Nanobody substitutions against the putative transcriptional regulator YybR

This site on YybR posed a problem of mixed chemistry. Acidic and basic side chains surrounded a nonpolar helical patch, and an adjoining loop exposed backbone groups. A binder had to cover the patch while offering partners to the polar groups it buried. Every structure and binding outcome described here was computed, and none was measured.

Target sequence: MKPNTDIICVKSLKKIMEIFGGKWSFLIMGELHDGAKRFNEMNRNLGISTKALSDALKSLEANGIITRTVYPTSPVTVEYSLTEKGRDFEQVFIEMRNWGMKWLKNDI

Starting nanobody: QVQLQESGGGLVQAGGSLRLSCAASERTLSRYTMGWFRQGPGKEREFAAAISPLGFFIYYADSVKGRFTISRDNDKNTVYLQMNSLKPDDTAVYYCAAFDPLRSGSVRSPSSVQYWGQGTQVTVSS

Computed backbone of the complex, before any changes:
């Protein structure tokens, strides 16, 4: 009988790839770590196209990594921020950095 | 409920160094982004530095970049601020801060802080 753990591991990996399969997801999460930001602020800081940023934000929101908050100001203010689920990803960032420093040191 | 206690403040000559410590006795700090704010005479409380729970994300106010280093030791439940090349303008009460884990606001804003320490005086003489 095949272990149930193998099936759960593959399903988890597929879900993770759905969330983070876009090119910019991790950079957006890093940008939001110090606090909520508006679209144009992130766009300016990351230097990516408005379409790429918009698509990545929609995906991260749909997966519960970020939240989009509308404030009733004049004009209306929209901010994006990390959820607790999003902030909990920090250990993964550390391991990614460690791997990158080991294997990509001369490319950075 | 988190009770934060700073130590290491005091009087130092310009160009000197001090190391501040912040510890909690009743609750682990390891899930909190932690920071330091300072309030100089006649000034508002202003951001100095912050560090994420595992130390991957670190932020500094422009006025302290290159001179101050924030660090943490989660095993000792302690956060540090190493302050080098001190200037008279660094004279302030320094407050340890634990940020709300559910915050949407910036670590640079005092309104994002959930728990404040009592503060420790740093005085830099010329």
């Amino acid at each position: 009988m095949k272990p149930n753990t193998d099936i759960i591991c593959v399903k988890s990996l597929k879900k993770i790839m759905e969330i983070f399969g876009g090119k910019w997801s991790f950079l957006i999460m890093g940008e939001l770590h110090d606090g909520a930001k508006r679209f144009n602020e992130m766009n300016r800081n990351l230097g990516i196209s408005t379409k790429a940023l918009s698509d990545a934000l929609k995906s991260l929101e749909a997966n519960g990594i970020i939240t989009r908050t509308v404030y009733p100001t004049s004009p209306v203010t929209v901010e994006y921020s990390l959820t607790e689920k999003g902030r909990d990803f920090e250990q993964v960032f550390i391991e990614m950095r460690n791997w990158g420093m080991k294997w990509l040191k001369n490319d950075i | 409920q988190v009770q934060l206690q700073e130590s290491g403040g005091g009087l130092v000559q310009a160009g000197g160094s001090l190391r501040l410590s912040c510890a909690a006795s009743e609750r682990t700090l390891s899930r909190y982004t932690m920071g330091w704010f300072r309030q100089g005479p006649g000034k508002e409380r202003e951001f100095a530095a912050a560090i994420s729970p595992l130390g991957f994300f670190i932020y500094y106010a422009d006025s302290v970049k290159g001179r101050f280093t924030i660090s943490r030791d989660n095993d000792k439940n302690t956060v540090y601020l190493q302050m080098n090349s001190l200037k008279p303008d660094d004279t302030a009460v320094y407050y340890c801060a634990a940020f709300d884990p559910l915050r949407s606001g910036s670590v640079r804003s005092p309104s994002s802080v959930q728990y404040w320490g009592q503060g420790t005086q740093v005085t830099v003489s010329s």

Numbering runs sequentially along each chain, with no antibody scheme applied. Each variant was compared with the baseline, the best design up to that point.

F57->L replaced a binder CDR2 ring that lay against target G30, H33, E90 and F93. Predicted binding went down. The variant could not be placed reliably, which suggested that leucine was a poor substitute for a broad, flat ring there.

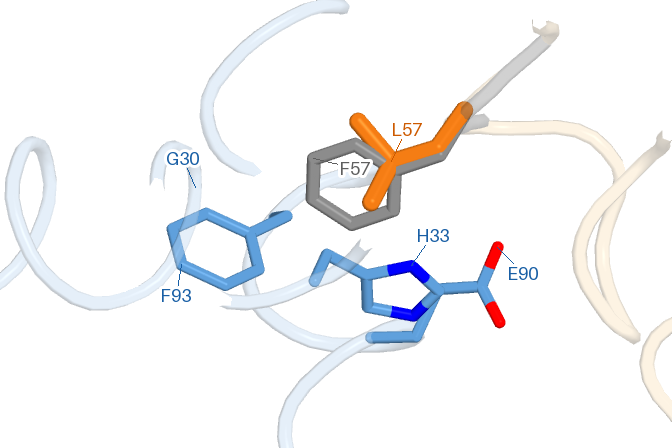
F57->L on the earlier pose near target G30, H33, E90 and F93, with the old side chain gray, the new one orange and target residues blue. Dashes in these pictures mark polar contacts in a single prediction; the description keeps to bonds found in a majority of the models.

F99->H changed a CDR3 residue with no steady target contact. The modelling suggested better binding, and the variant became the baseline. The histidine only grazed target D34, so the benefit may have been indirect. Binder T33 took over from R103 in hydrogen bonding to the target H33 backbone, and the binder R31 backbone bonded to target R87.

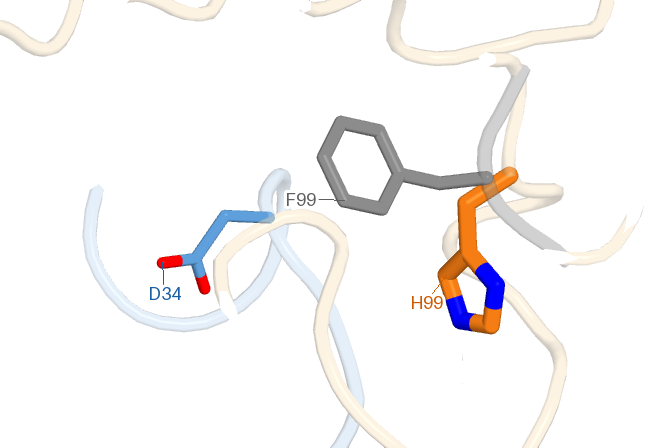
F99->H beside target D34, with the old binder laid onto the new pose.

R31->K altered that CDR1 arginine, whose positive charge sat close to target R87. Carrying it, the binder was expected to attach about as firmly, and the baseline stood. Lysine kept the backbone hydrogen bond and avoided the close approach of like charges, which apparently had cost little.

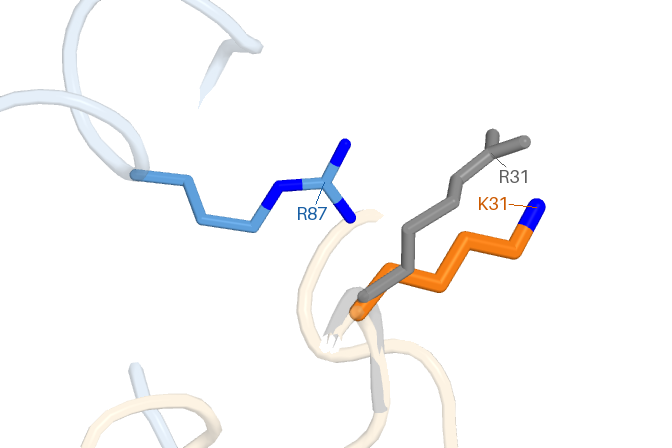
R31->K beside target R87.

T33->I replaced the CDR1 threonine bonded to the target H33 backbone. The predicted outcome was a less stable complex. Isoleucine brushed target H33 and D34, while binder S52 and F57 lost packing on target H33 and M29, respectively. The hydroxyl's bond had probably been given up with nothing in return.

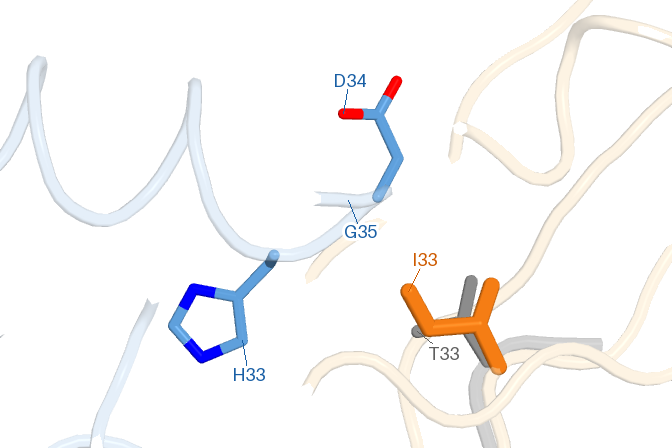
T33->I near target H33, D34 and G35.

T33->I/V107->I/S109->Y combined that substitution with two in CDR3, where V107 packed on target D34 and bonded to it backbone to backbone, and S109 had no stable partner. Computed binding fell. Binder I33 packed on target D34, I107 kept the valine's contacts, and Y109 hydrogen bonded to target E41. These contacts seemingly did not repay the bonds lost by binder T33 and R31.

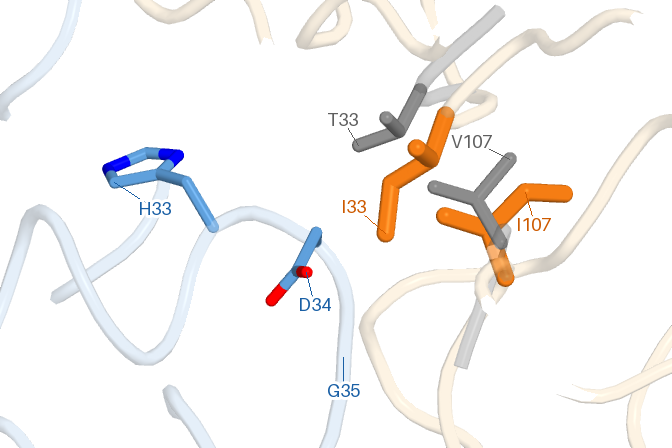
T33->I and V107->I near target H33, D34 and G35.

L102->D put an acid in place of a CDR3 leucine resting on target L82, T83, E84 and R87. The modelling indicated essentially unchanged binding, so the leucine stayed. The aspartate formed a salt bridge with target R87, but binder D100 lost its own bridge to that arginine, and binder R31 its backbone bond. This looked like an even exchange.

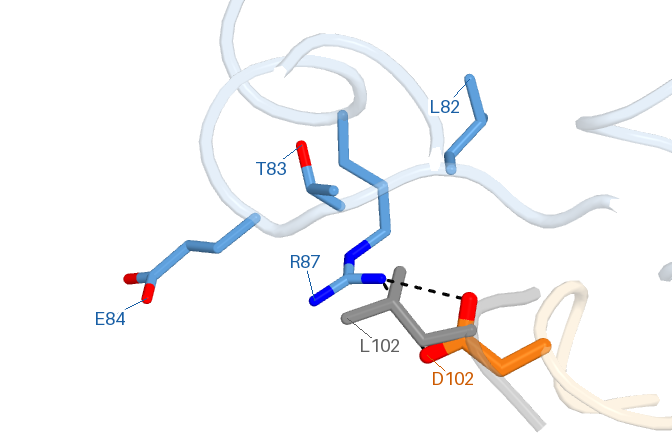
L102->D near target L82, T83, E84 and R87.

T33->I/P53->L/V107->I revisited the threonine bonded to target H33 and the valine on target D34, adding a change to a CDR2 proline that lay on target R87. This binder was predicted to attach more firmly and became the baseline. Binder I33 packed on target D34, L53 stayed against R87, and I107 kept its backbone bond. In CDR3, P101 gained packing on target R87, S106 settled on D34, and the G105 backbone bonded to E79. The same isoleucines had fared worse alongside S109->Y, so L53 may have helped CDR3 seat itself, but it was never tested alone.

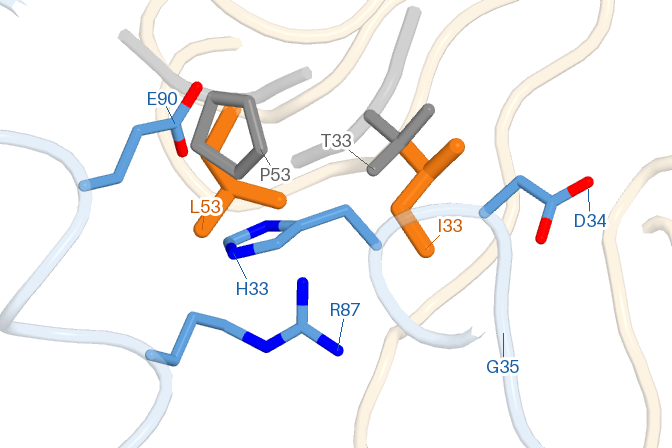
T33->I and P53->L near target H33, D34, G35, R87 and E90.

Y59->H shortened a CDR2 tyrosine that hydrogen bonded to the backbone of target G30 and D34 and packed on H33 and D34. The complex was predicted to be greatly destabilized. Histidine retained only the packing on target D34, probably because it could not reach the backbone groups available to the tyrosine hydroxyl.

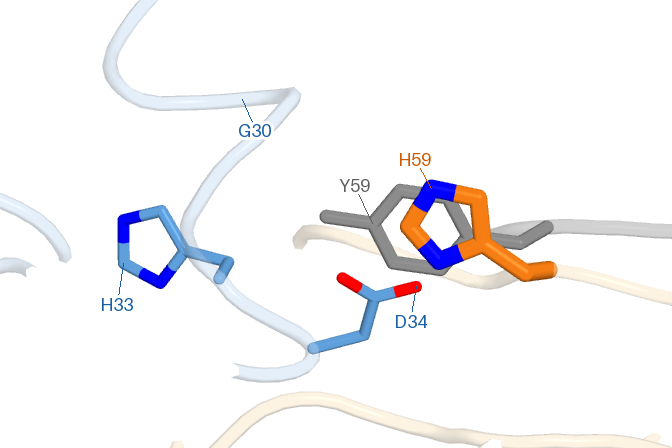
Y59->H near target G30, H33 and D34.

F56->W enlarged a CDR2 ring lying on target E90, F93, I94 and R97, at a position whose backbone also bonded to E90. Predicted binding dropped sharply. No trustworthy binding arrangement emerged, perhaps because the larger indole did not fit against the helix.

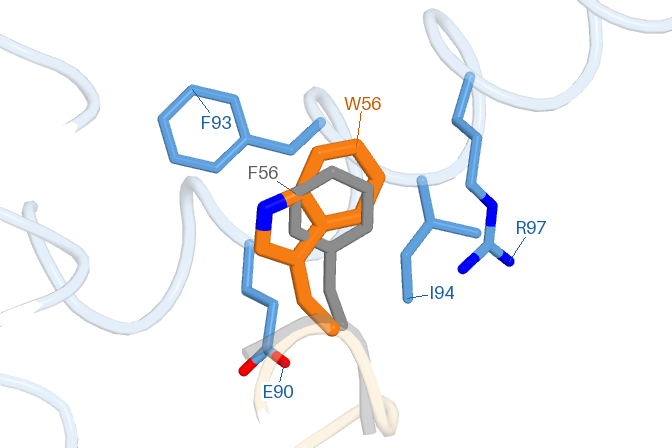
F56->W near target E90, F93, I94 and R97.

I33->H/S52->H/F57->N changed three binder residues. I33 had packed on target D34, S52 had touched H33 and hydrogen bonded to E90, and F57 had covered G30, H33 and F93. The modelling suggested far poorer binding and left the binder's position uncertain. Losing the F57 ring was a plausible cause, given the leucine result, though either histidine could have added crowding.

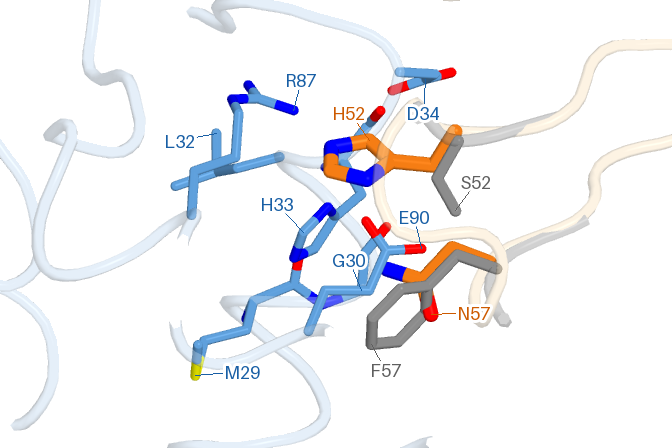
F57->N and S52->H on the earlier pose near target M29, G30, L32, H33, D34, R87 and E90.

Y59->R put a positive charge in place of the tyrosine bonded to the target G30 and D34 backbone. The binder was expected to hold less firmly. Arginine formed a salt bridge with target D34 but came close to the similarly charged K37, while binder R108 gained a bridge to target E41. As with histidine, the tyrosine's backbone bonds disappeared, and charge pairing apparently could not replace them.

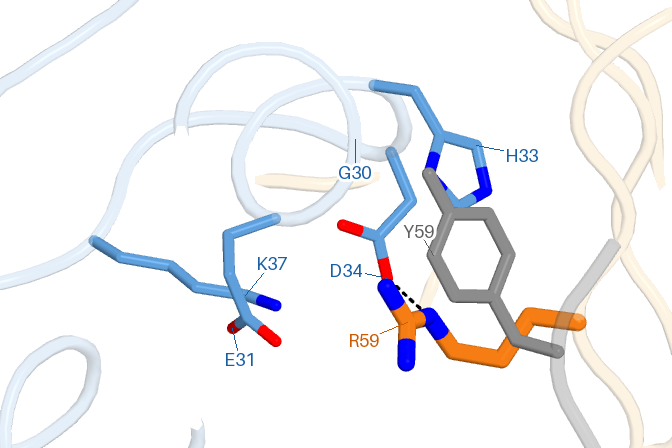
Y59->R near target G30, E31, H33, D34 and K37.

L53->W/L54->E/R108->G replaced a binder leucine on target R87, another that packed on E90, Q91 and I94 with its backbone bonded to E90, and an arginine salt-bridged to D34. The computed complex was much less stable, with no dependable placement. Setting an acid beside target E90 and deleting a salt bridge were both likely liabilities, but their effects could not be separated from the tryptophan's.

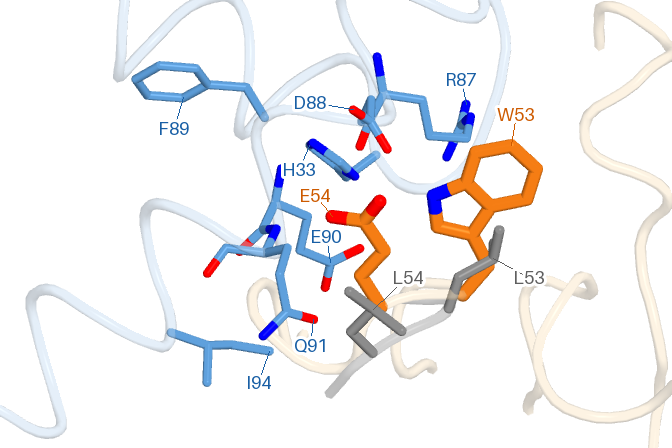
L54->E and L53->W on the earlier pose near target H33, R87, D88, F89, E90, Q91 and I94.

L53->W/S104->G/V113->I again enlarged the leucine on target R87, removed a CDR3 hydroxyl bonded to target E79, and changed a valine with no lasting contact. Predicted binding went down steeply. The tryptophan spread over target R87, D88 and Q91, the glycine only skimmed A36, Y71 and E79, and I113 still had no steady partner. Binder R31 and D100 regained bonds to target R87, but binder Y59 lost its bond to the D34 backbone and S106 its packing there. A looser grip on the target loop may have outweighed the gains.

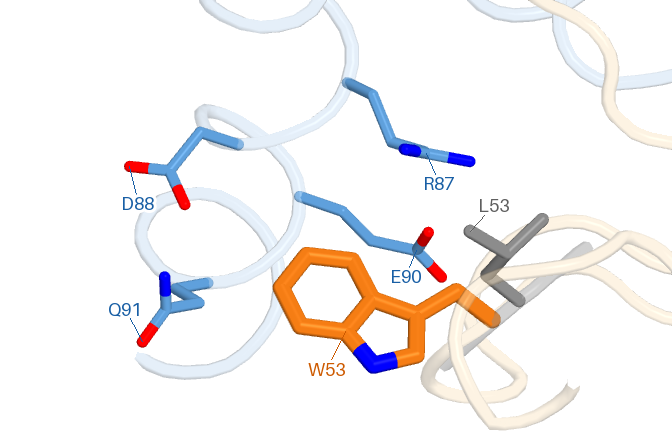
L53->W near target R87, D88, E90 and Q91.

S106->D added charge to a small CDR3 residue tucked against target D34 and G35. The calculations pointed to much poorer binding and did not settle on a convincing complex. Repulsion from target D34 was the simplest explanation.

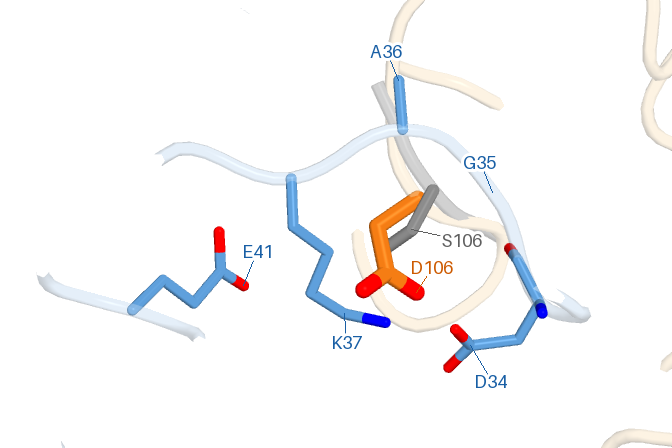
S106->D on the earlier pose near target D34, G35, A36, K37 and E41.

L53->R/Y59->W/S106->T altered the leucine on target R87, the tyrosine bonded to G30 and D34, and the serine against D34 and G35. This binder was predicted to attach far less firmly. Binder R53 hardly reached target R87 and E90, and W59 packed on H33 and D34 without the tyrosine's hydrogen bonds. Binder T106 did bond to target D34, but G105 lost its bond to E79. The result fitted a need for the Y59 hydroxyl without isolating it.

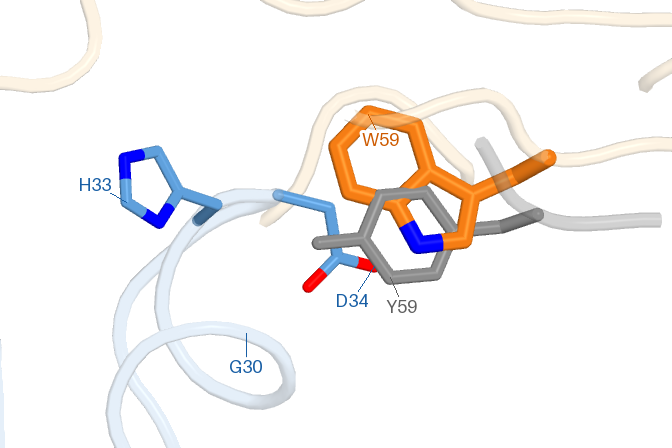
Y59->W near target G30, H33 and D34.

L102->D was tried again on the current baseline, in which the leucine had no steady target contact. The predicted outcome was a more stable complex, and the substitution was kept. Aspartate again formed a salt bridge with target R87, this time with no other contact lost. The earlier exchange had probably become a net gain because the surrounding contacts had changed.

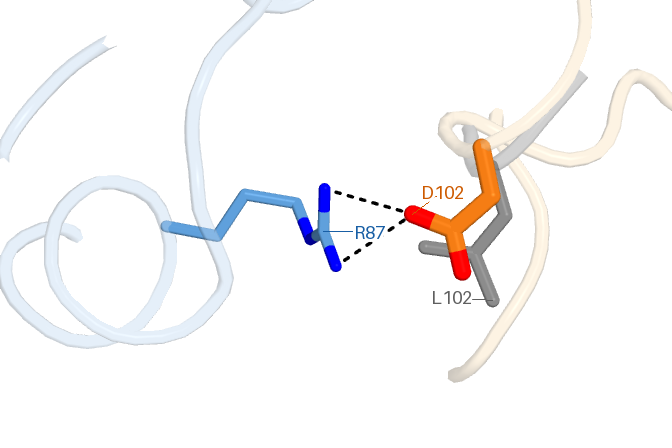
L102->D beside target R87.

This variant was the best overall. It carried T33->I/P53->L/F99->H/L102->D/V107->I, had a confidently modelled interface, and was predicted to bind far better than the starting nanobody.

Final sequence: QVQLQESGGGLVQAGGSLRLSCAASERTLSRYIMGWFRQGPGKEREFAAAISLLGFFIYYADSVKGRFTISRDNDKNTVYLQMNSLKPDDTAVYYCAAHDPDRSGSIRSPSSVQYWGQGTQVTVSS

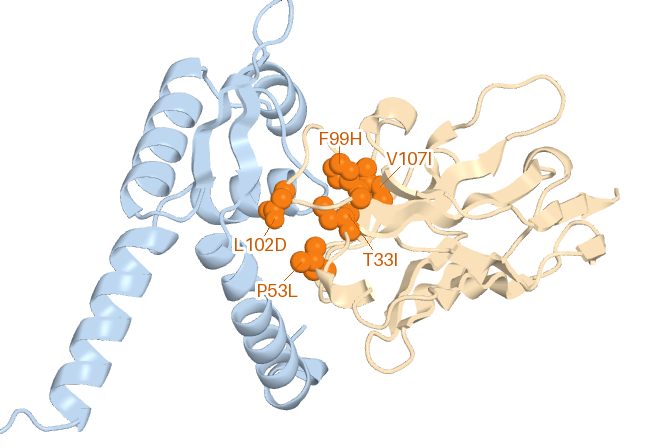
The final complex, with the target pale blue, the binder pale orange and side chains that differ from the start as orange spheres.

The predictions favored a binder that anchored CDR2 on the target helices, with phenylalanines at binder positions 56 and 57 around target F93 and L54 against I94. Target E90 took hydrogen bonds from binder S52 and the backbone of residues 54 to 56. Tyrosine at 59 was preferred to every replacement tried, apparently because it reached the target G30 and D34 backbone.

Along the target loop, the favored CDR3 kept small serines at 104 and 106, backbone bonds from G105 and I107 to target A36 and D34, and R108 paired with D34. Target R87 suited an acid at binder 102 when that displaced no existing contact. Isoleucine at 33 was favored only together with L53 and I107.

The predictions argued against enlarging F56, shrinking F57, replacing Y59 or placing an acid at 106. With less certainty, since these appeared only in combinations, they also disfavored tryptophan or arginine at 53, an acid at 54, and stripping the side chains from 104 or 108.